User: The target is an OsmC family protein from Cellulophaga, possibly a single domain of it: MNYSSAATAISRQGATIKIKQSTVAFGITAATATTLPNPAELFLGSLSACMLKNVERFSLLMDFTYTTAAITIEATRLEKPPRIDEIQYLLKIHSKDEHLNLSLLKKNIEKYGTIYNTVKEVCSITGVIEIVTE
The starting design is a 74-residue minibinder: GAVDPEYNLPVIRKNLDSMARLLERLMEIYGDYSAEEVVRRYRAEKDGLSDDEYIEFYIQLDSFIDEFMERYGR

The predicted pose of the binder on its target:
């Protein structure tokens, strides 16, 4: 399977990523730093998407139901060279299904996530998965 | 990853049931029944397993799950 992405930037203005029929605006100037995502935030967002996609996939394969899943991810910027590390996530899954085995789900998400596996080669990733029953 | 069997035996036992269910779903979805015998053996023997046998089944079921995920992808 091959992946592709395209992006353009207009000097001192804005930038967009185009993937299929979707576009994502992102910030390349100080003027947009508080309103548009920066590249580090997009990087964390792609990891979030990987993990949520795998919650959906494994809900089918492990035969459990859930209503919503929400994830937050934080990371630390290091120096020399500038890089991301110390990624921490909190994944909340709203479900009352007794088939939902958190230990196995966590193992599967962390083992079979393409982006997860790529990122963990260079970053520490730790996190918690919680079931919210109400 | 490997789990310390002595400390996490209740977790391994619960995970084995969930892993067997996952393999049954994978076999049905993809029409590939290569794991049928190992799942059948686990379900027939699970109430009388020694600690070593739990670990052996865990390794076998995990290996089959790996093969299915590699073969059929995401």
């Amino acid at each position: 399977m091959n992946y592709s992405s395209a992006a353009t930037a207009i000097s001192r203005q804005g930038a967009t990523i185009k993937i299929k029929q979707s576009t994502v605006a992102f910030g390349i100037t100080a003027a947009t730093a508080t309103t548009l995502p920066n590249p580090a935030e997009l990087f964390l967002g792609s990891l979030s998407a990987c993990m949520l996609k795998n919650v959906e996939r494994f809900s089918l394969l492990m035969d459990f139901t859930y209503t919503t899943a929400a994830i937050t991810i934080e990371a630390t910027r290091l120096e020399k060279p500038p890089r991301i590390d110390e990624i921490q996530y909190l994944l909340k899954i709203h479900s009352k299904d007794e088939h939902l085995n958190l230990s196995l789900l966590k193992k599967n998400i962390e083992k079979y996530g393409t982006i997860y596996n790529t990122v963990k080669e260079v970053c520490s990733i730790t996190g918690v998965i919680e079931i919210v029953t109400e | 990853g490997a789990v310390d069997p002595e400390y996490n035996l209740p977790v391994i036992r619960k995970n084995l049931d969930s892993m067997a269910r996952l393999l049954e779903r994978l076999m049905e979805i993809y029409g590939d029944y290569s794991a049928e015998e190992v799942v059948r053996r686990y379900r027939a023997e699970k109430d009388g397993l020694s600690d070593d046998e739990y670990i052996e089944f865990y390794i076998q079921l995990d290996s089959f799950i790996d093969e299915f995920m590699e073969r059929y992808g995401r």
How does it sit?

Expert: Every structure and binding outcome here is computed, not measured. The binder lays helices 1 and 3 against a mostly helical site. On helix 1, M19, L22 and L26 cover the target's L104, M62 and L61. N15 and S18 hydrogen-bond to target N101, R21 pairs with target D63, and R25 bonds to the backbone of target L60. On helix 3, D62 and D66 form salt bridges at the target's K107 and K111, while I65 and M69 rest against target Y112.

User: What does L to M at position 26 of the binder do?

Expert: It is predicted to be beneficial, and this design becomes the current lead. L26 lay against target L61, which M26 only grazes. However, binder Y30 now meets L61, and binder Y58 hydrogen-bonds to target K107. The flexible methionine may let the helices settle differently.

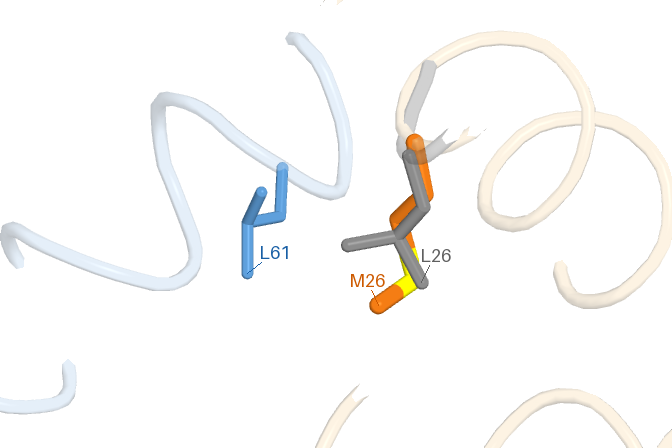
L to M at position 26 beside target L61, with the old side chain gray, the new one orange and target residues blue. Dashes in these pictures mark polar contacts in a single prediction; a bond that most other predictions lack is treated as absent in the text.

User: And R to D at position 21, R to K at 25 and D to Q at 66?

Expert: Predicted affinity is lower, so the lead stands. D21 gives up the arginine's bonds to target D63 and H99. K25 still touches target L61 but loses the bond to L60, and Q66 hydrogen-bonds to target K111 where there was a salt bridge. Lost charge pairing is a plausible cause, though no one substitution can be blamed.

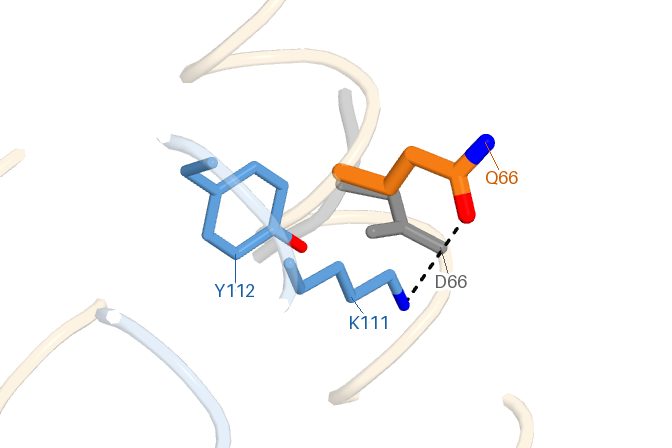
D to Q at position 66, with target K111 and Y112.

User: What about S to A at position 18, L to V at 22 and D to T at 66?

Expert: They are predicted to be strongly deleterious, leaving no reliable binding mode. Alanine lacks the hydroxyl that bonded to target N101, valine has less reach toward L61 and M62, and threonine has no charge for K111. Any of these could contribute.

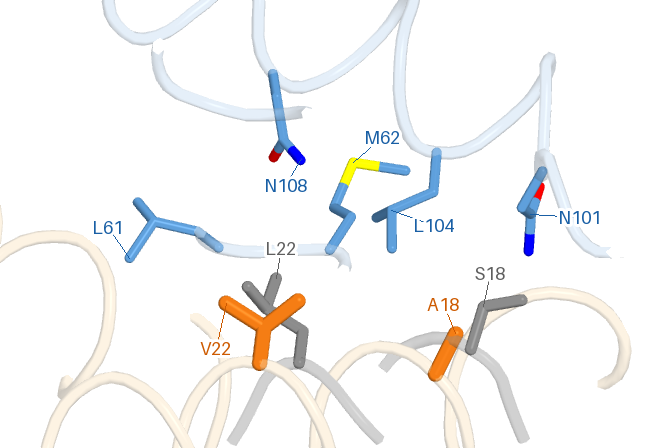
L to V at position 22 and S to A at 18, with target L61, M62, N101, L104 and N108.

User: How do M to K at position 19, R to A at 21 and R to Q at 74 fare?

Expert: Predicted affinity is much lower. K19 still touches target L104, but brings a charge to a nonpolar contact. A21 lets go of target D63 and H99, and although binder R25 takes over the pairing with D63, binder D62 loses its bridge to target K107. Position 74 skims the target either way.

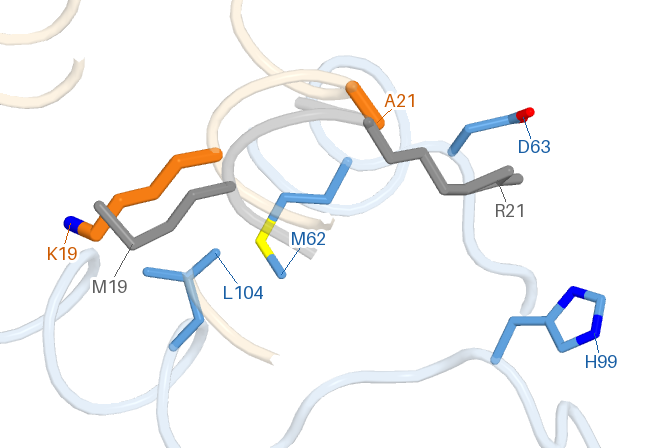
R to A at position 21 and M to K at 19, with target M62, D63, H99 and L104.

User: Take K to L at position 14, R to E at 25 and I to L at 65.

Expert: The set is predicted to be highly deleterious, and the binder's placement becomes uncertain. K14 only brushed target N101, whereas R25 bonded to the L60 backbone and I65 lay against Y112. Glutamate cannot donate that bond and may be repelled by nearby target D63.

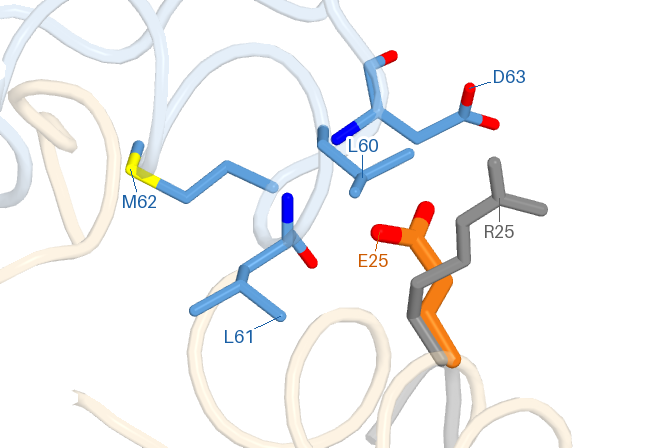
R to E at position 25, overlaid on the earlier design's pose, with target L60, L61, M62 and D63.

User: What of M to Y at position 19, R to Y at 21 and R to L at 25?

Expert: Predicted affinity falls sharply, with no dependable docking. Both positive charges near target D63 disappear, and a rigid ring may fit against target L104 less well than methionine.

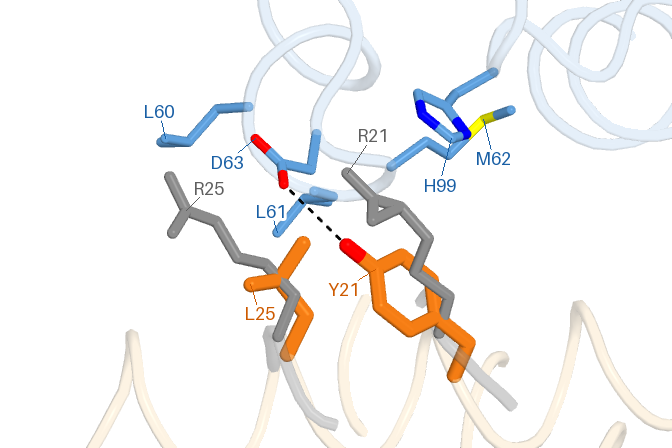
R to Y at position 21 and R to L at 25, with target L60, L61, M62, D63 and H99.

User: Consider S to N at position 18, I to W at 65 and R to K at 74.

Expert: This design is predicted to be strongly deleterious, and its placement is unresolved. Tryptophan may crowd the space I65 filled beside target Y112, while asparagine may disturb the bond to target N101. R74 was only at the fringe.

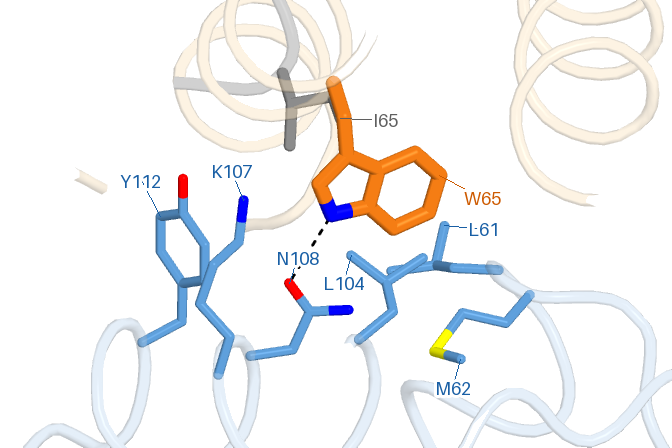
I to W at position 65, with target L61, M62, L104, K107, N108 and Y112.

User: And S to W at position 18, Y to L at 30 and D to Y at 66?

Expert: Predicted affinity is far lower, without a trustworthy complex. Large rings replace the small polar partners of target N101 and K111, and the ring touching target L61 is removed. Crowding and lost bonds are both possible.

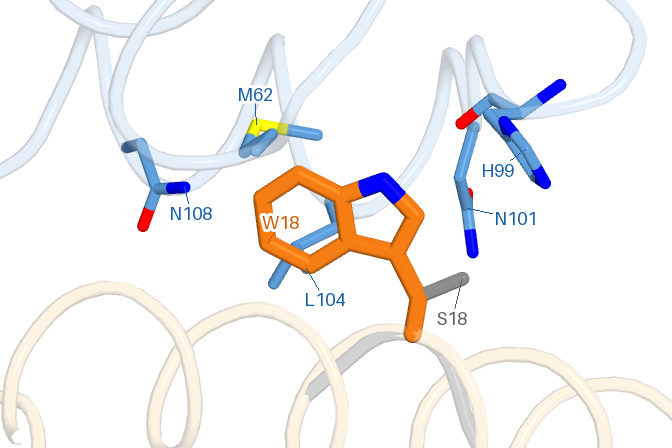
S to W at position 18, overlaid on the earlier design's pose, with target M62, H99, N101, L104 and N108.

User: What follows from M to Q at position 19, R to K at 21 and L to E at 22?

Expert: A large drop in predicted affinity, with no convincing arrangement. Polar groups replace the nonpolar cover of target L104, L61 and M62, which is probably costly. Lysine keeps its charge but may not reproduce arginine's bonds to target D63 and H99.

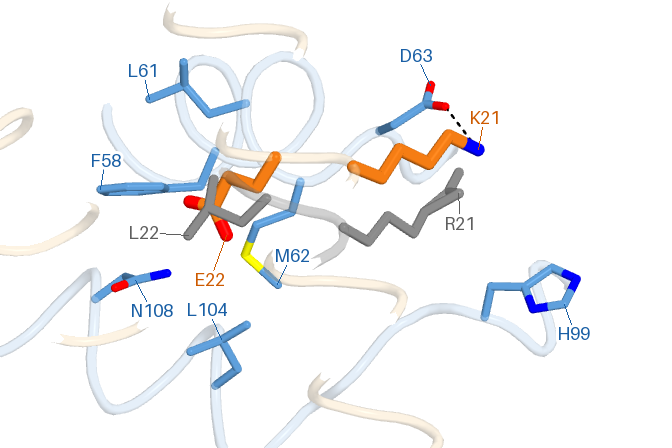
L to E at position 22 and R to K at 21, with target F58, L61, M62, D63, H99, L104 and N108.

User: What about D to E at position 66 alone?

Expert: It is predicted to be neutral and is not carried forward. E66 keeps the salt bridge to target K111 and lies along that lysine, but loses the hydrogen bond to Y112. This suggests either acid can serve here.

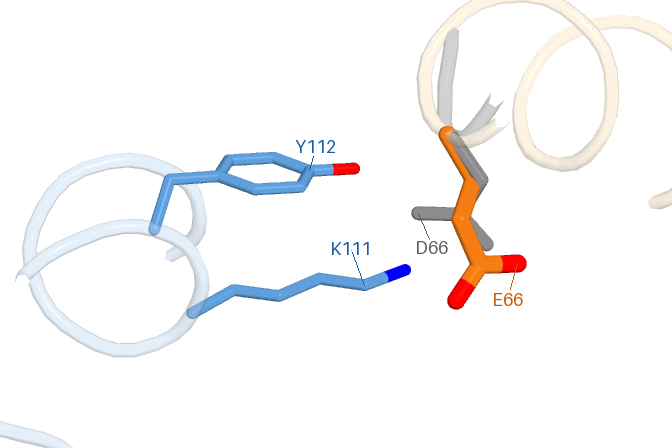
D to E at position 66, with target K111 and Y112.

User: And S to N at position 18 alone?

Expert: Predicted affinity is lower. N18 still touches target N101, but the hydrogen bond is gone. Serine's short hydroxyl appears to suit the spacing better than a longer amide.

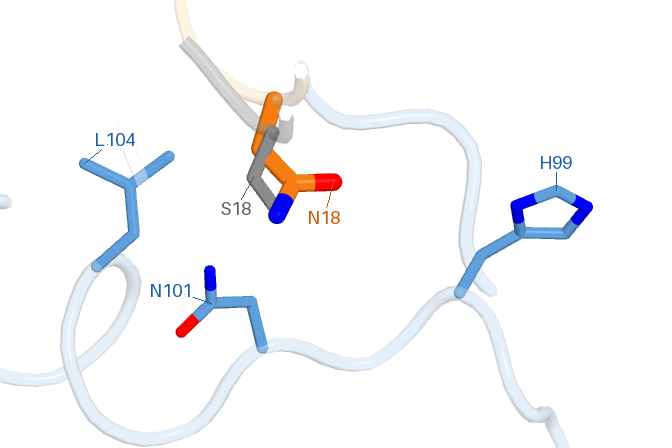
S to N at position 18, with target H99, N101 and L104.

User: How about S to T at position 18, Y to L at 30 and D to K at 62?

Expert: Together they are predicted to be severely deleterious, with no credible fit. D62 paired with target K107 and K111, which would probably repel a lysine. Threonine's extra methyl near target N101 and the loss of the ring at L61 may also matter.

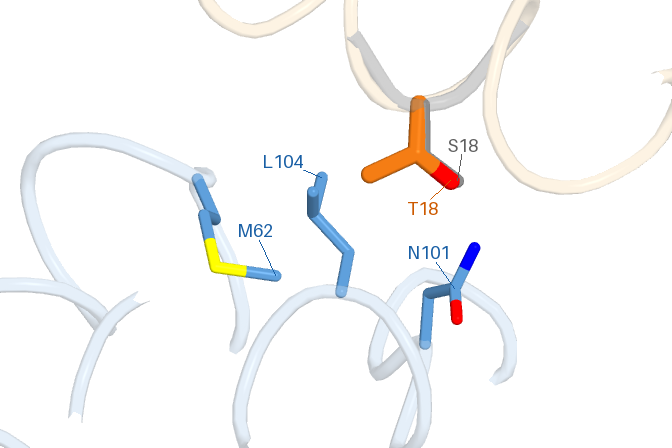
S to T at position 18, overlaid on the earlier design's pose, with target M62, N101 and L104.

User: And M to N at position 19, Y to F at 58 and D to Y at 66?

Expert: Predicted affinity is much lower, and the docking is unreliable. The design sheds a nonpolar partner for target L104, the hydroxyl that bonded to K107 and an acid facing K111. Their effects cannot be separated.

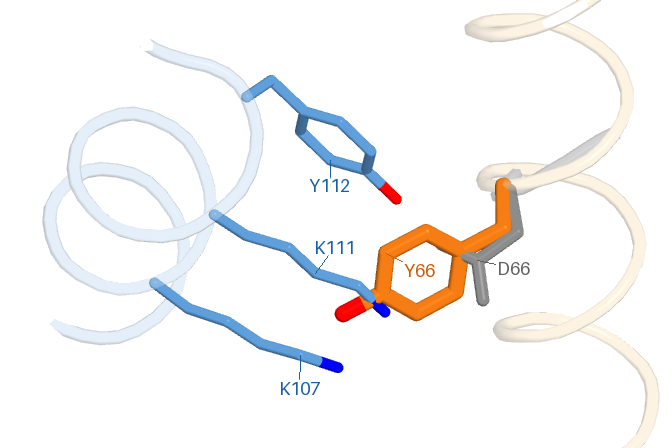
D to Y at position 66, overlaid on the earlier design's pose, with target K107, K111 and Y112.

User: What do K to N at position 14, F to Q at 64 and F to L at 68 do?

Expert: They are predicted to be beneficial, and all three join M26 in the current lead. Where K14 merely brushed target N101, N14 makes a hydrogen bond with it involving the backbone, though binder Y58 loses its bond to target K107. Positions 64 and 68 stay off the target before and after, but could act through the binder's fold, so the credit is uncertain.

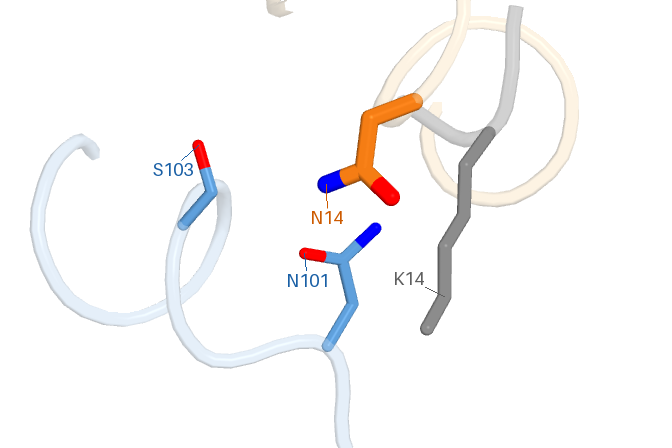
K to N at position 14, with target N101 and S103.

User: And N to G at position 8, N to M at 15 and E to A at 67?

Expert: Predicted affinity is higher, making this the current lead. N15 hydrogen-bonded to target N101 and S103, whereas M15 lies across S103, L104 and K107. Binder Y7 and Y58 now rest against K107, and N14 adds hydrogen bonding to N101. Broader nonpolar contact may explain the gain, although positions 8 and 67, which make no lasting contact, could help indirectly.

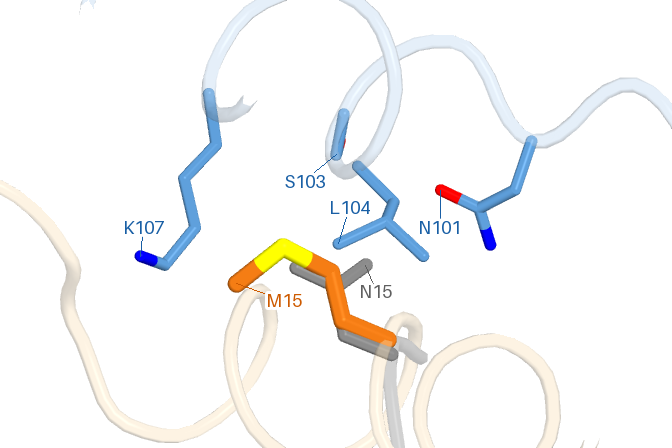
N to M at position 15, with target N101, S103, L104 and K107.

User: What about Y to K at position 54?

Expert: It is predicted to be neutral, so the lead keeps Y54. Neither side chain engages the target.

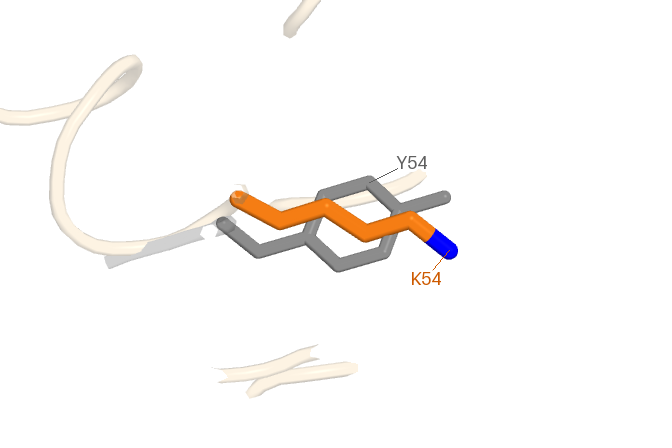
Y to K at position 54, with no target residue near enough to draw.

User: And D to P at position 47?

Expert: Predicted affinity is about the same, and D47 stays. This loop position is clear of the target with either residue, and seems to tolerate proline's rigidity.

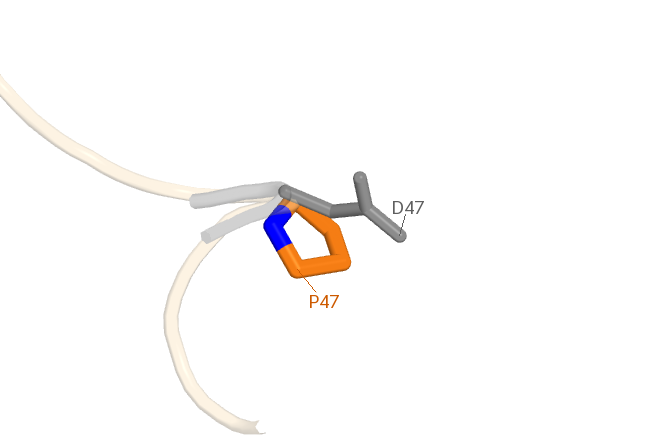
D to P at position 47, with no target residue near enough to draw.

User: Which design is best overall?

Expert: The one carrying G8, N14, M15, M26, Q64, A67 and L68. Its predicted affinity is far higher than the starting design's, and its interface is modelled with confidence.
Its sequence is: GAVDPEYGLPVIRNMLDSMARLLERMMEIYGDYSAEEVVRRYRAEKDGLSDDEYIEFYIQLDSQIDALMERYGR

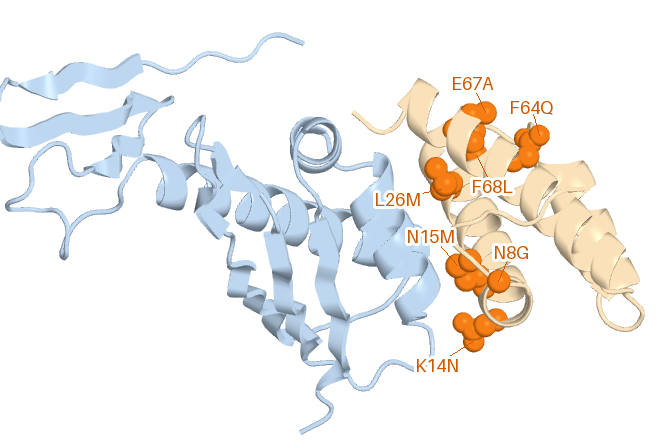
The final complex, with the target pale blue, the binder pale orange and side chains that differ from the start as orange spheres.

User: What does this target want from a binder?

Expert: The predictions favor a nonpolar center with matched polar groups around it. Binder M15, M19, L22 and Y30 cover the target's L104, M62 and L61, while I65 and M69 meet its Y112. Methionine is preferred over leucine at 26, probably for indirect reasons.

Around that center, they favor arginines at 21 and 25 near target D63, serine at 18 and perhaps asparagine at 14 for target N101, and tyrosines at 7 and 58 against target K107. The target's K107 and K111 suit acids: aspartate at 62, and aspartate or glutamate at 66.

The predictions argue against reversing these charges, putting polar residues at 19 or 22, or placing bulky rings at 18, 65 or 66. Most of those warnings come from combined substitutions, so they are less certain than the preference for serine over asparagine at 18.